# Mutating a nanobody against a MerR family regulator

The starting design is a 123-residue nanobody, modelled against a patch of helices and loops on a MerR family transcriptional regulator from Pseudomonadota.

Target sequence: MSEYTALIHGVVVEENVDLNLIELCRASHAPVEQIHVWVVEGVLEPEGQTPTEWRFRGPSLRRARLAVRLTRDLDVNAAGVALALDLMDEIAGLRAKLQHLAVHEIDA

Starting nanobody: QVQLQESGGGLVQAGGSLRLSCTTSGRTSRIFSLSWFRQAPGEEREFVGAIYLFLDSTDYADSVKGRFTISRDNAKNTFYLQMNSLKTEDTAVYYCAALVKDPDNEYVVDEYWGQGTQVTVSS

Co-folded model of the target and the binder:
């Protein structure tokens, strides 16, 4: 596995991470119990069966940091966090589609 | 800091039972989870089961569900893996591992492993 190559090319801000549970807790400033609740509720979807094996990839750090803010600052429960993050993902997807369409219309 | 020591391994006939112990010492009140893993020679370490103390729940690998049970005895700082209906493919070194919360930083958790105990299931 080319983890060195992935680190150089794939670690861009919060969008392409590969963290274990220990690293995620530190980077997101979330206690392990909170991360566990978020995994159970589907807010975070690590690979692996048990916390010692979990790998949090892709946008997981961004999602965890947003979940911390929603929980701490707005007192949103875990189900509400899951909904909010799903809606934010949908918005990002729609914005990406709009940007793609704009590029094609300009260069016709 | 937490120290883990497995015990209870040995030789047992297929169909038999064995109980493993994982004795914990040190900052045991901070344990978030206790997990059991096993590793046969030439194979990757395989998840067996875990107990999660915050949510008070257990989880098991499909290969051992219904045969293995994890329990704890707080008075003895010991976690148990009860293994029933043992099969020859259960032969492995069994390890316990713990995730432990740092007492001074709520965002820090550390991972600790025992040394392992051999379980051999004969046909």
């Amino acid at each position: 596995m080319s983890e060195y190559t992935a680190l150089i090319h794939g670690v861009v801000v919060e969008e392409n991470v590969d963290l274990n549970l220990i690293e995620l807790c530190r980077a997101s400033h979330a206690p392990v119990e909170q991360i566990h609740v978020w995994v159970v509720e589907g807010v975070l979807e690590p690979e692996g069966q048990t916390p010692t094996e979990w790998r949090f990839r892709g946008p997981s750090l961004r999602r965890a940091r947003l979940a911390v803010r929603l929980t701490r600052d707005l007192d949103v429960n875990a189900a509400g966090v899951a909904l909010a993050l799903d809606l934010m993902d949908e918005i990002a997807g729609l914005r990406a589609k709009l940007q793609h369409l704009a590029v094609h219309e300009i260069d016709a | 800091q937490v120290q883990l020591q497995e015990s209870g391994g040995g030789l047992v006939q297929a169909g038999g039972s064995l109980r493993l112990s994982c004795t914990t010492s040190g900052r045991t009140s901070r344990i978030f989870s206790l997990s059991w893993f096993r590793q046969a020679p030439g194979e990757e370490r395989e998840f067996v089961g875990a107990i999660y103390l915050f949510l008070d729940s257990t989880d098991y690998a499909d290969s051992v569900k219904g045969r293995f049970t994890i329990s704890r005895d707080n008075a003895k700082n010991t976690f148990y893996l009860q293994m029933n209906s043992l099969k020859t493919e259960d032969t492995a070194v069994y390890y316990c591992a713990a995730l432990v919360k740092d007492p001074d930083n709520e965002y820090v958790v550390d991972e600790y492993w025992g040394q392992g105990t051999q379980v051999t299931v004969s046909s």

Every structure and binding outcome here is a computer prediction, not an experimental measurement. Residues are numbered sequentially along each chain, without an antibody numbering scheme.

The nanobody's F32, in CDR1, lies against target V32, E33, H36 and P51. From CDR2, Y52, F54 and L55 gather around target E33 and H36, with Y52 also reaching T50 and P51. Framework residues F37 and F47 cover target Q49, T50 and E53 between them. In CDR3, L99 meets target P51 and T52, K101 forms a salt bridge with E33, Y107 rests on the H29–P31 loop, and V109 touches I22.

Each step mutates the best design so far, called the reference, and is compared with it.

## Step 1: E106A

The nanobody's E106, in CDR3, only grazes target P31. Given E106A, the variant is expected to fall short of the reference in binding the target, so glutamate stays.

The alanine variant cannot be placed reliably on the target. So faint an original contact does little to explain the loss.

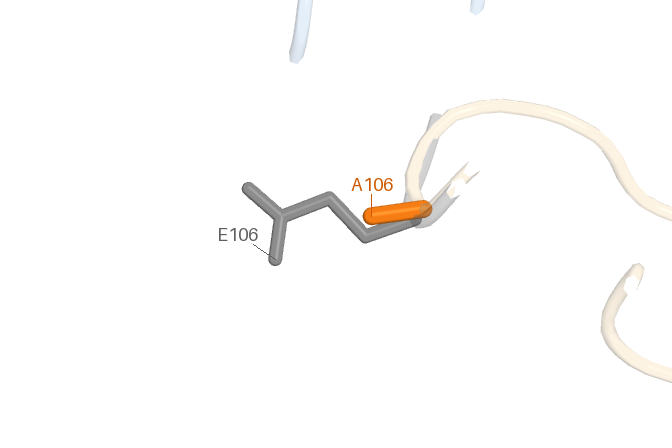
E106A in close-up, with the old side chain gray and the new one orange; target residues, blue in close-ups, are too distant to be drawn here. Here and below, any dashes link polar atoms that lie close in one sampled model; the discussion ignores those that don't recur across predictions.

## Step 2: Y52F

The nanobody's Y52 sets its ring against target H36 and P51 and hydrogen-bonds to T50. With phenylalanine there, the binder ends up with weaker predicted binding, and the reference stands.

F52 keeps the ring contacts but has no hydroxyl to offer T50, and the nanobody's V109 loses touch with target I22. In this particular design, the hydroxyl may be a useful polar anchor to T50.

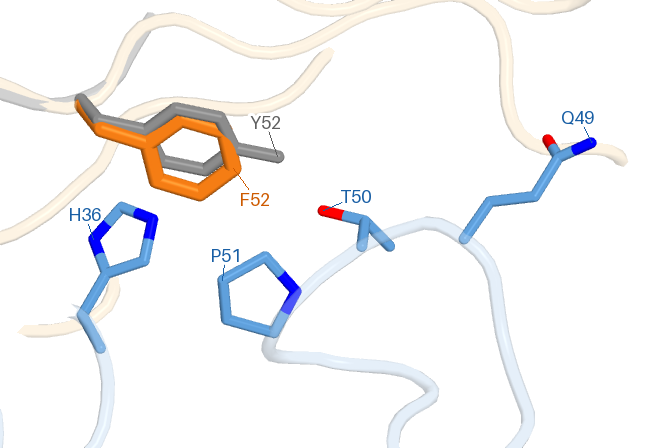
Y52F beside target H36, Q49, T50 and P51.

## Step 3: E111D

E111, in the nanobody's CDR3, just brushes target I22 and T52. Grafting E111D onto the reference leaves its modelled grip on the target about the same, and the mutation is not kept.

The shorter aspartate retains the charge and a marginal contact with I22 but no longer reaches T52. That light touch probably contributes little.

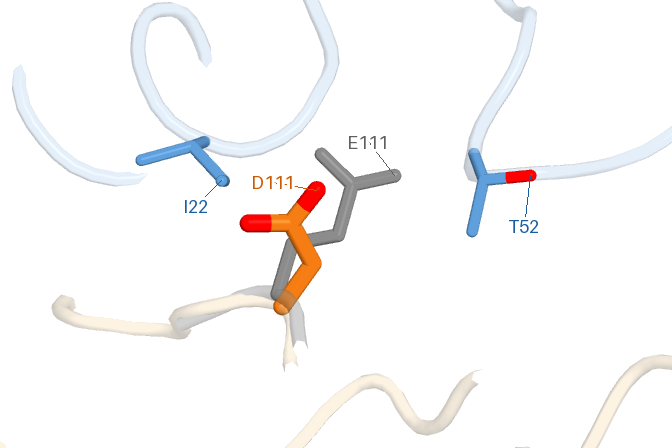
E111D with target I22 and T52.

## Step 4: S35D+F54W

The nanobody's S35, in CDR1, scarcely reaches target T50 and T52, while its F54 leans on target E33. With S35D+F54W, predicted binding improves, and this variant becomes the reference.

D35 sits against T50 and hydrogen-bonds to both T50 and T52, where a target loop turns into a helix. A carboxylate is a natural acceptor for threonine hydroxyls. The larger W54 spreads along the helix face over E33, H36 and V37 and hydrogen-bonds to H36, while the nanobody's L99 gives up its contact with T52. Either mutation could supply the gain, and this step cannot separate them.

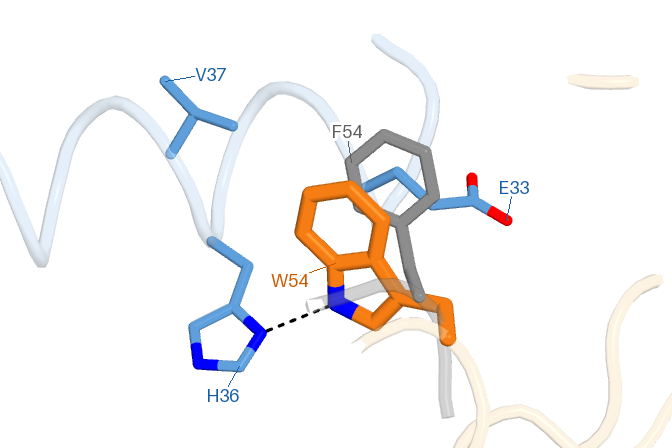
F54W with target E33, H36 and V37.

## Step 5: L55N

L55, in the nanobody's CDR2, rests against target H36. Given L55N, the variant is expected to bind far more weakly than the reference, which keeps its leucine.

No dependable binding position emerges. Asparagine is close to leucine in size but polar, which suggests that nonpolar cover for the H36 ring matters here.

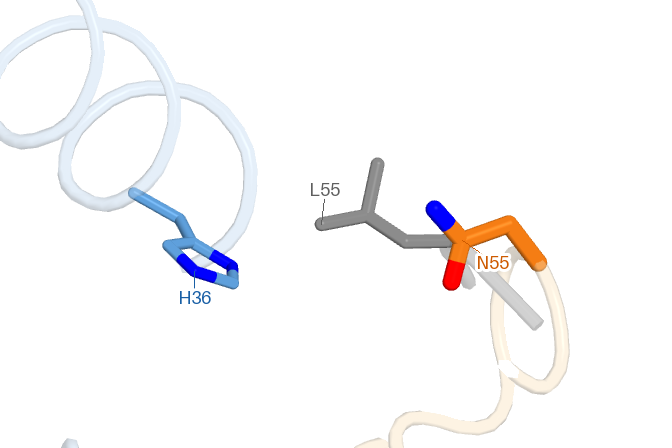
L55N near target H36, with the variant laid onto the earlier design's pose.

## Step 6: E106P

Proline replaces the nanobody's E106, which lies at the fringe of target P31. The binder ends up with much worse predicted binding, and the mutation is dropped.

P106 still only skims P31, but over in CDR2, W54 loses its hydrogen bond to target H36. Proline restricts the backbone, so it may reshape CDR3 and shift how the whole nanobody sits.

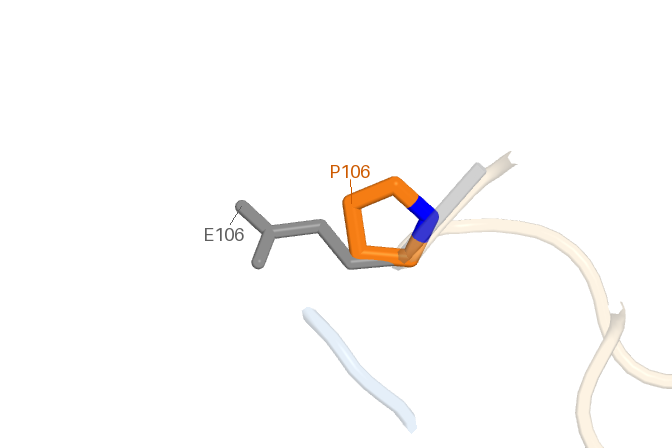
E106P, with no target residue near enough to be drawn.

## Step 7: D35N

The nanobody's D35 hydrogen-bonds to target T50 and T52. Grafting D35N onto the reference is predicted to loosen its grip sharply, so aspartate stays.

The variant's placement is uncertain. Asparagine has nearly the same shape, but it removes the charge and swaps an acceptor oxygen for a donor group. The threonines may need a true carboxylate as their partner.

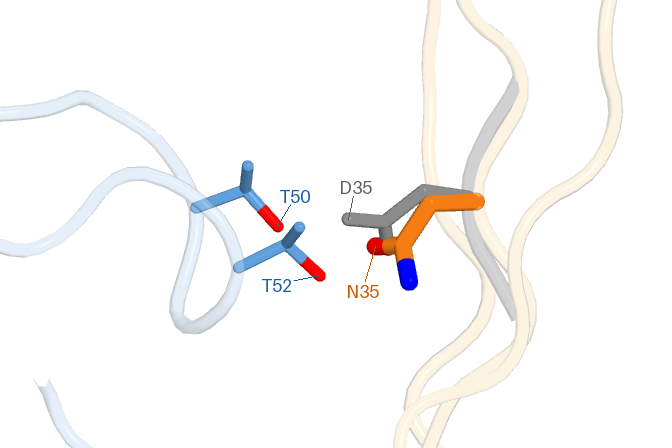
D35N by target T50 and T52, with the variant overlaid on the earlier design's pose.

## Step 8: E106F

Here the nanobody's E106, with its glancing contact to target P31, becomes an aromatic residue. With E106F, computed binding holds roughly steady, and the reference is unchanged.

F106 makes fuller contact with P31, but the neighbouring Y107 loses its own contact with that proline. One ring seems to take over from the other for no net gain. The glutamate's charge also appears dispensable.

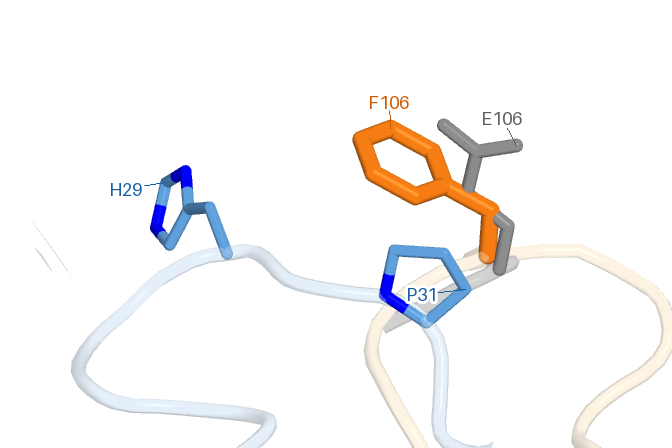
E106F with target H29 and P31.

## Step 9: V108W

In the reference, CDR3 residue V108 lies against R26 on a target helix. Given V108W, the variant is expected to bind less well, and valine is retained.

W108 meets the same arginine and finds no new partner. The contacts do not explain the decline, though the bulky ring may be awkward for CDR3 to accommodate.

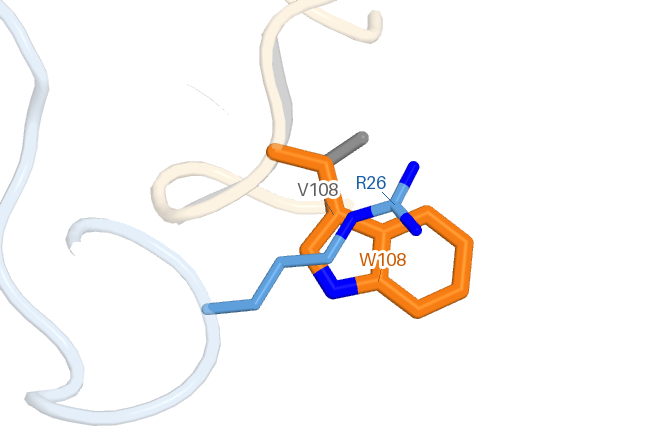
V108W next to target R26.

## Step 10: D35S+L55D

This pair returns the nanobody's D35, the partner of target T50 and T52, to serine and puts an acid in place of L55, which touches target H36. The binder ends up binding far worse in the prediction, and neither mutation is carried forward.

The model settles on no trustworthy arrangement. Losing the carboxylate at 35 and adding charge at a nonpolar contact are both plausible causes, and their shares are unknown.

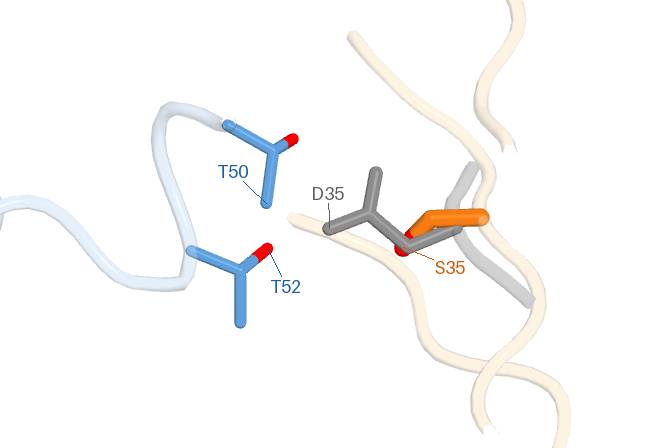
D35S by target T50 and T52, with the variant superimposed on the earlier design's pose.

## Step 11: Y52F

In the current reference, the nanobody's Y52 still contacts target H36 and P51 and hydrogen-bonds to T50. Grafting Y52F onto this design improves its predicted grip, making the variant the new reference.

F52 keeps H36 and P51 and loses the hydrogen bond, just as in step 2, yet the outcome is reversed. The background now includes D35 and W54, and this time V109 holds on to target I22. Perhaps D35 satisfies T50 and leaves the tyrosine hydroxyl a redundant polar group that is costly to bury. A mutation rejected in one background can deserve another try in the next.

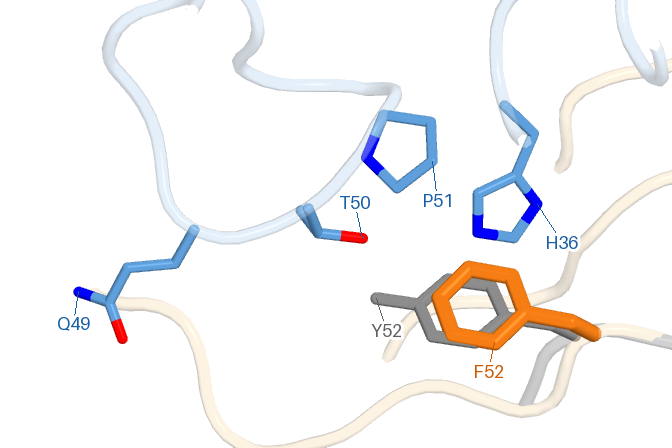
Y52F among target H36, Q49, T50 and P51.

## Step 12: D35A

Alanine replaces the nanobody's D35, which hydrogen-bonds to target T50 and T52. With D35A, modelled binding weakens greatly, and the reference stands.

The variant has no reliable docked position. A methyl group cannot form hydrogen bonds, so the threonines are probably left without their polar partner.

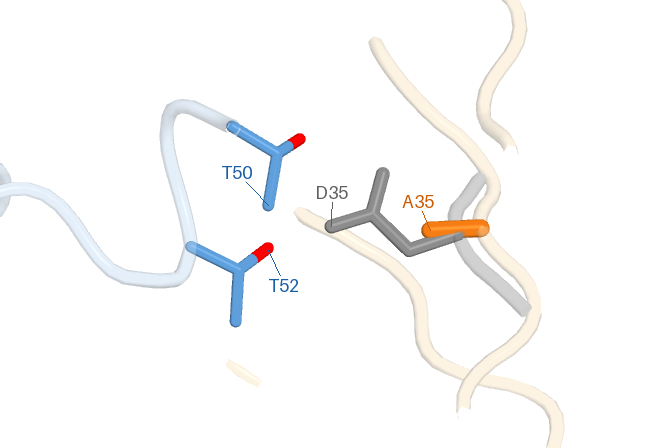
D35A near target T50 and T52, with the variant laid onto the earlier design's pose.

## Step 13: D35S

The nanobody's D35, bonded to target T50 and T52, now reverts to serine on its own. Given D35S, the variant is expected to fall far short of the reference in binding, so D35 remains.

Its pose is too uncertain to read contacts from, but serine is uncharged and probably too short to bridge the threonines. This reversion isolates part of step 4: with F52 and W54 present, the prediction depends heavily on D35.

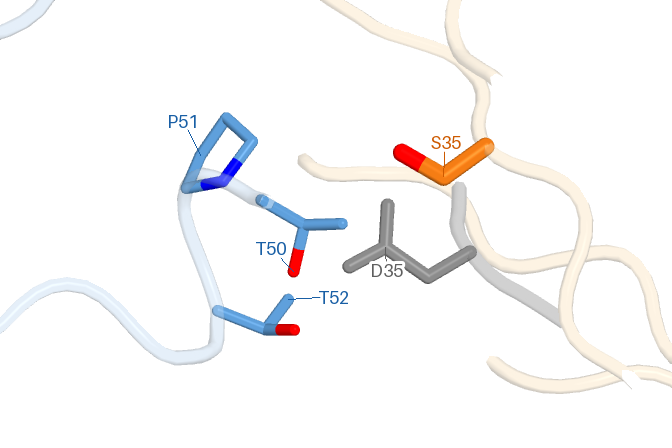
D35S with target T50, P51 and T52.

## Step 14: F52Y+Y107D

The nanobody's F52 touches target H36 and P51, and its Y107 lies along target H29, A30 and P31. With F52Y+Y107D, the binder ends up with far weaker predicted binding, and both mutations are discarded.

No convincing complex is predicted. F52Y undoes the gain of step 11, while Y107D offers a small acid to a largely nonpolar loop. Both may contribute, but Y107D is not tested alone.

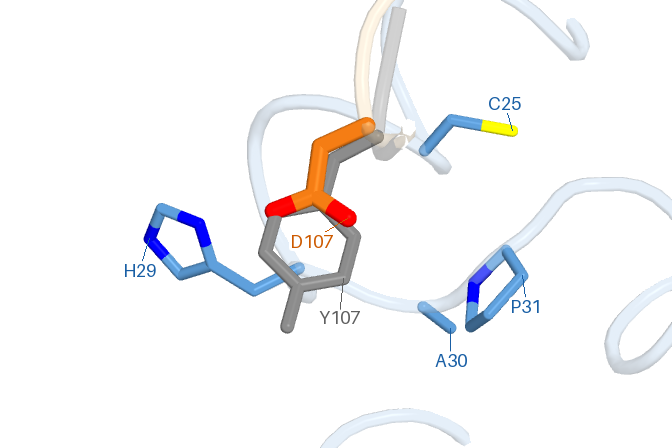
Y107D with target C25, H29, A30 and P31.

## Step 15: Y107T

The nanobody's Y107 spans the target loop of H29, A30 and P31. Grafting Y107T onto the reference loosens its computed grip, so tyrosine stays.

T107 still meets H29 and A30 but misses P31, which the nanobody's E106 now contacts more closely. That exchange apparently fails to replace the broad face of an aromatic ring.

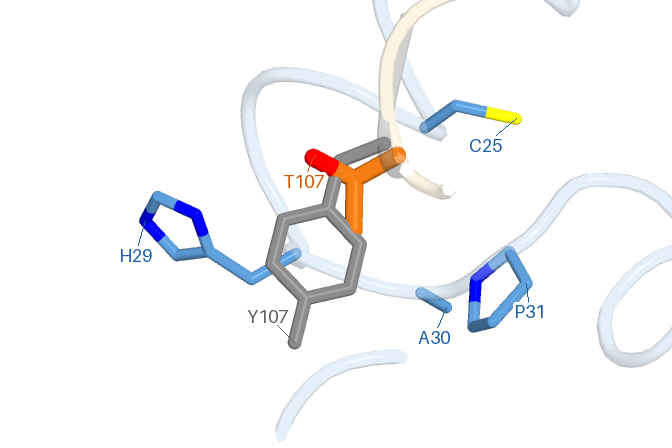
Y107T beside target C25, H29, A30 and P31.

## Step 16: F32W+D59G

The nanobody's F32 nestles among target V32, E33, H36 and P51, while its D59, in CDR2, hardly reaches target Q49. With F32W+D59G, predicted binding weakens severely, and the reference is kept.

The variant cannot be positioned with confidence. Tryptophan may crowd the space that phenylalanine fills, or glycine may make the backbone too flexible. Neither effect is isolated.

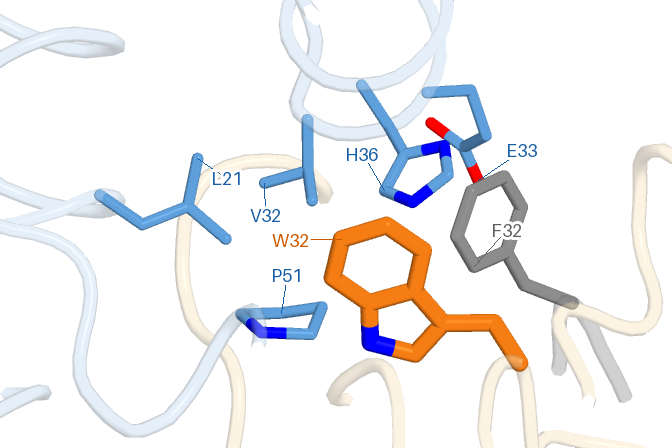
F32W with target L21, V32, E33, H36 and P51.

## The final design: S35D+Y52F+F54W

The best design is the reference from step 11. It is predicted to bind far better than the starting nanobody, and its interface is modelled with confidence.

Final nanobody: QVQLQESGGGLVQAGGSLRLSCTTSGRTSRIFSLDWFRQAPGEEREFVGAIFLWLDSTDYADSVKGRFTISRDNAKNTFYLQMNSLKTEDTAVYYCAALVKDPDNEYVVDEYWGQGTQVTVSS

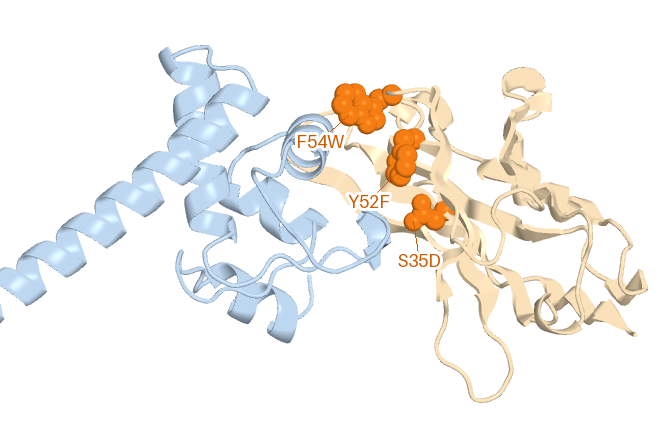
The whole final complex, with the target pale blue, the binder pale orange and the side chains changed by S35D+Y52F+F54W as orange spheres.

## What this target wants from a binder

The predictions favor a carboxylate anchor among aromatic contacts. The clearest preference is for aspartate at nanobody position 35, facing target T50 and T52. Asparagine, alanine and serine each bring a large predicted loss.

Around target H36 and P51, the favored design carries F32, F52, W54 and L55. Phenylalanine beats tyrosine at 52 only in the background with D35 and W54, and the separate value of W54 is untested. Framework residues F37 and F47 cover the target's Q49–E53 stretch, while L99 meets P51, K101 pairs with E33 and V109 touches I22, though none of these is varied.

In CDR3, the predictions prefer an aromatic ring at 107 against the target's H29–P31 loop, and valine over tryptophan at 108. They tolerate phenylalanine at 106 and, in the starting design, aspartate at 111. They argue against alanine or proline at 106, small polar side chains at 55 or 107, and the pairing of F32W with D59G.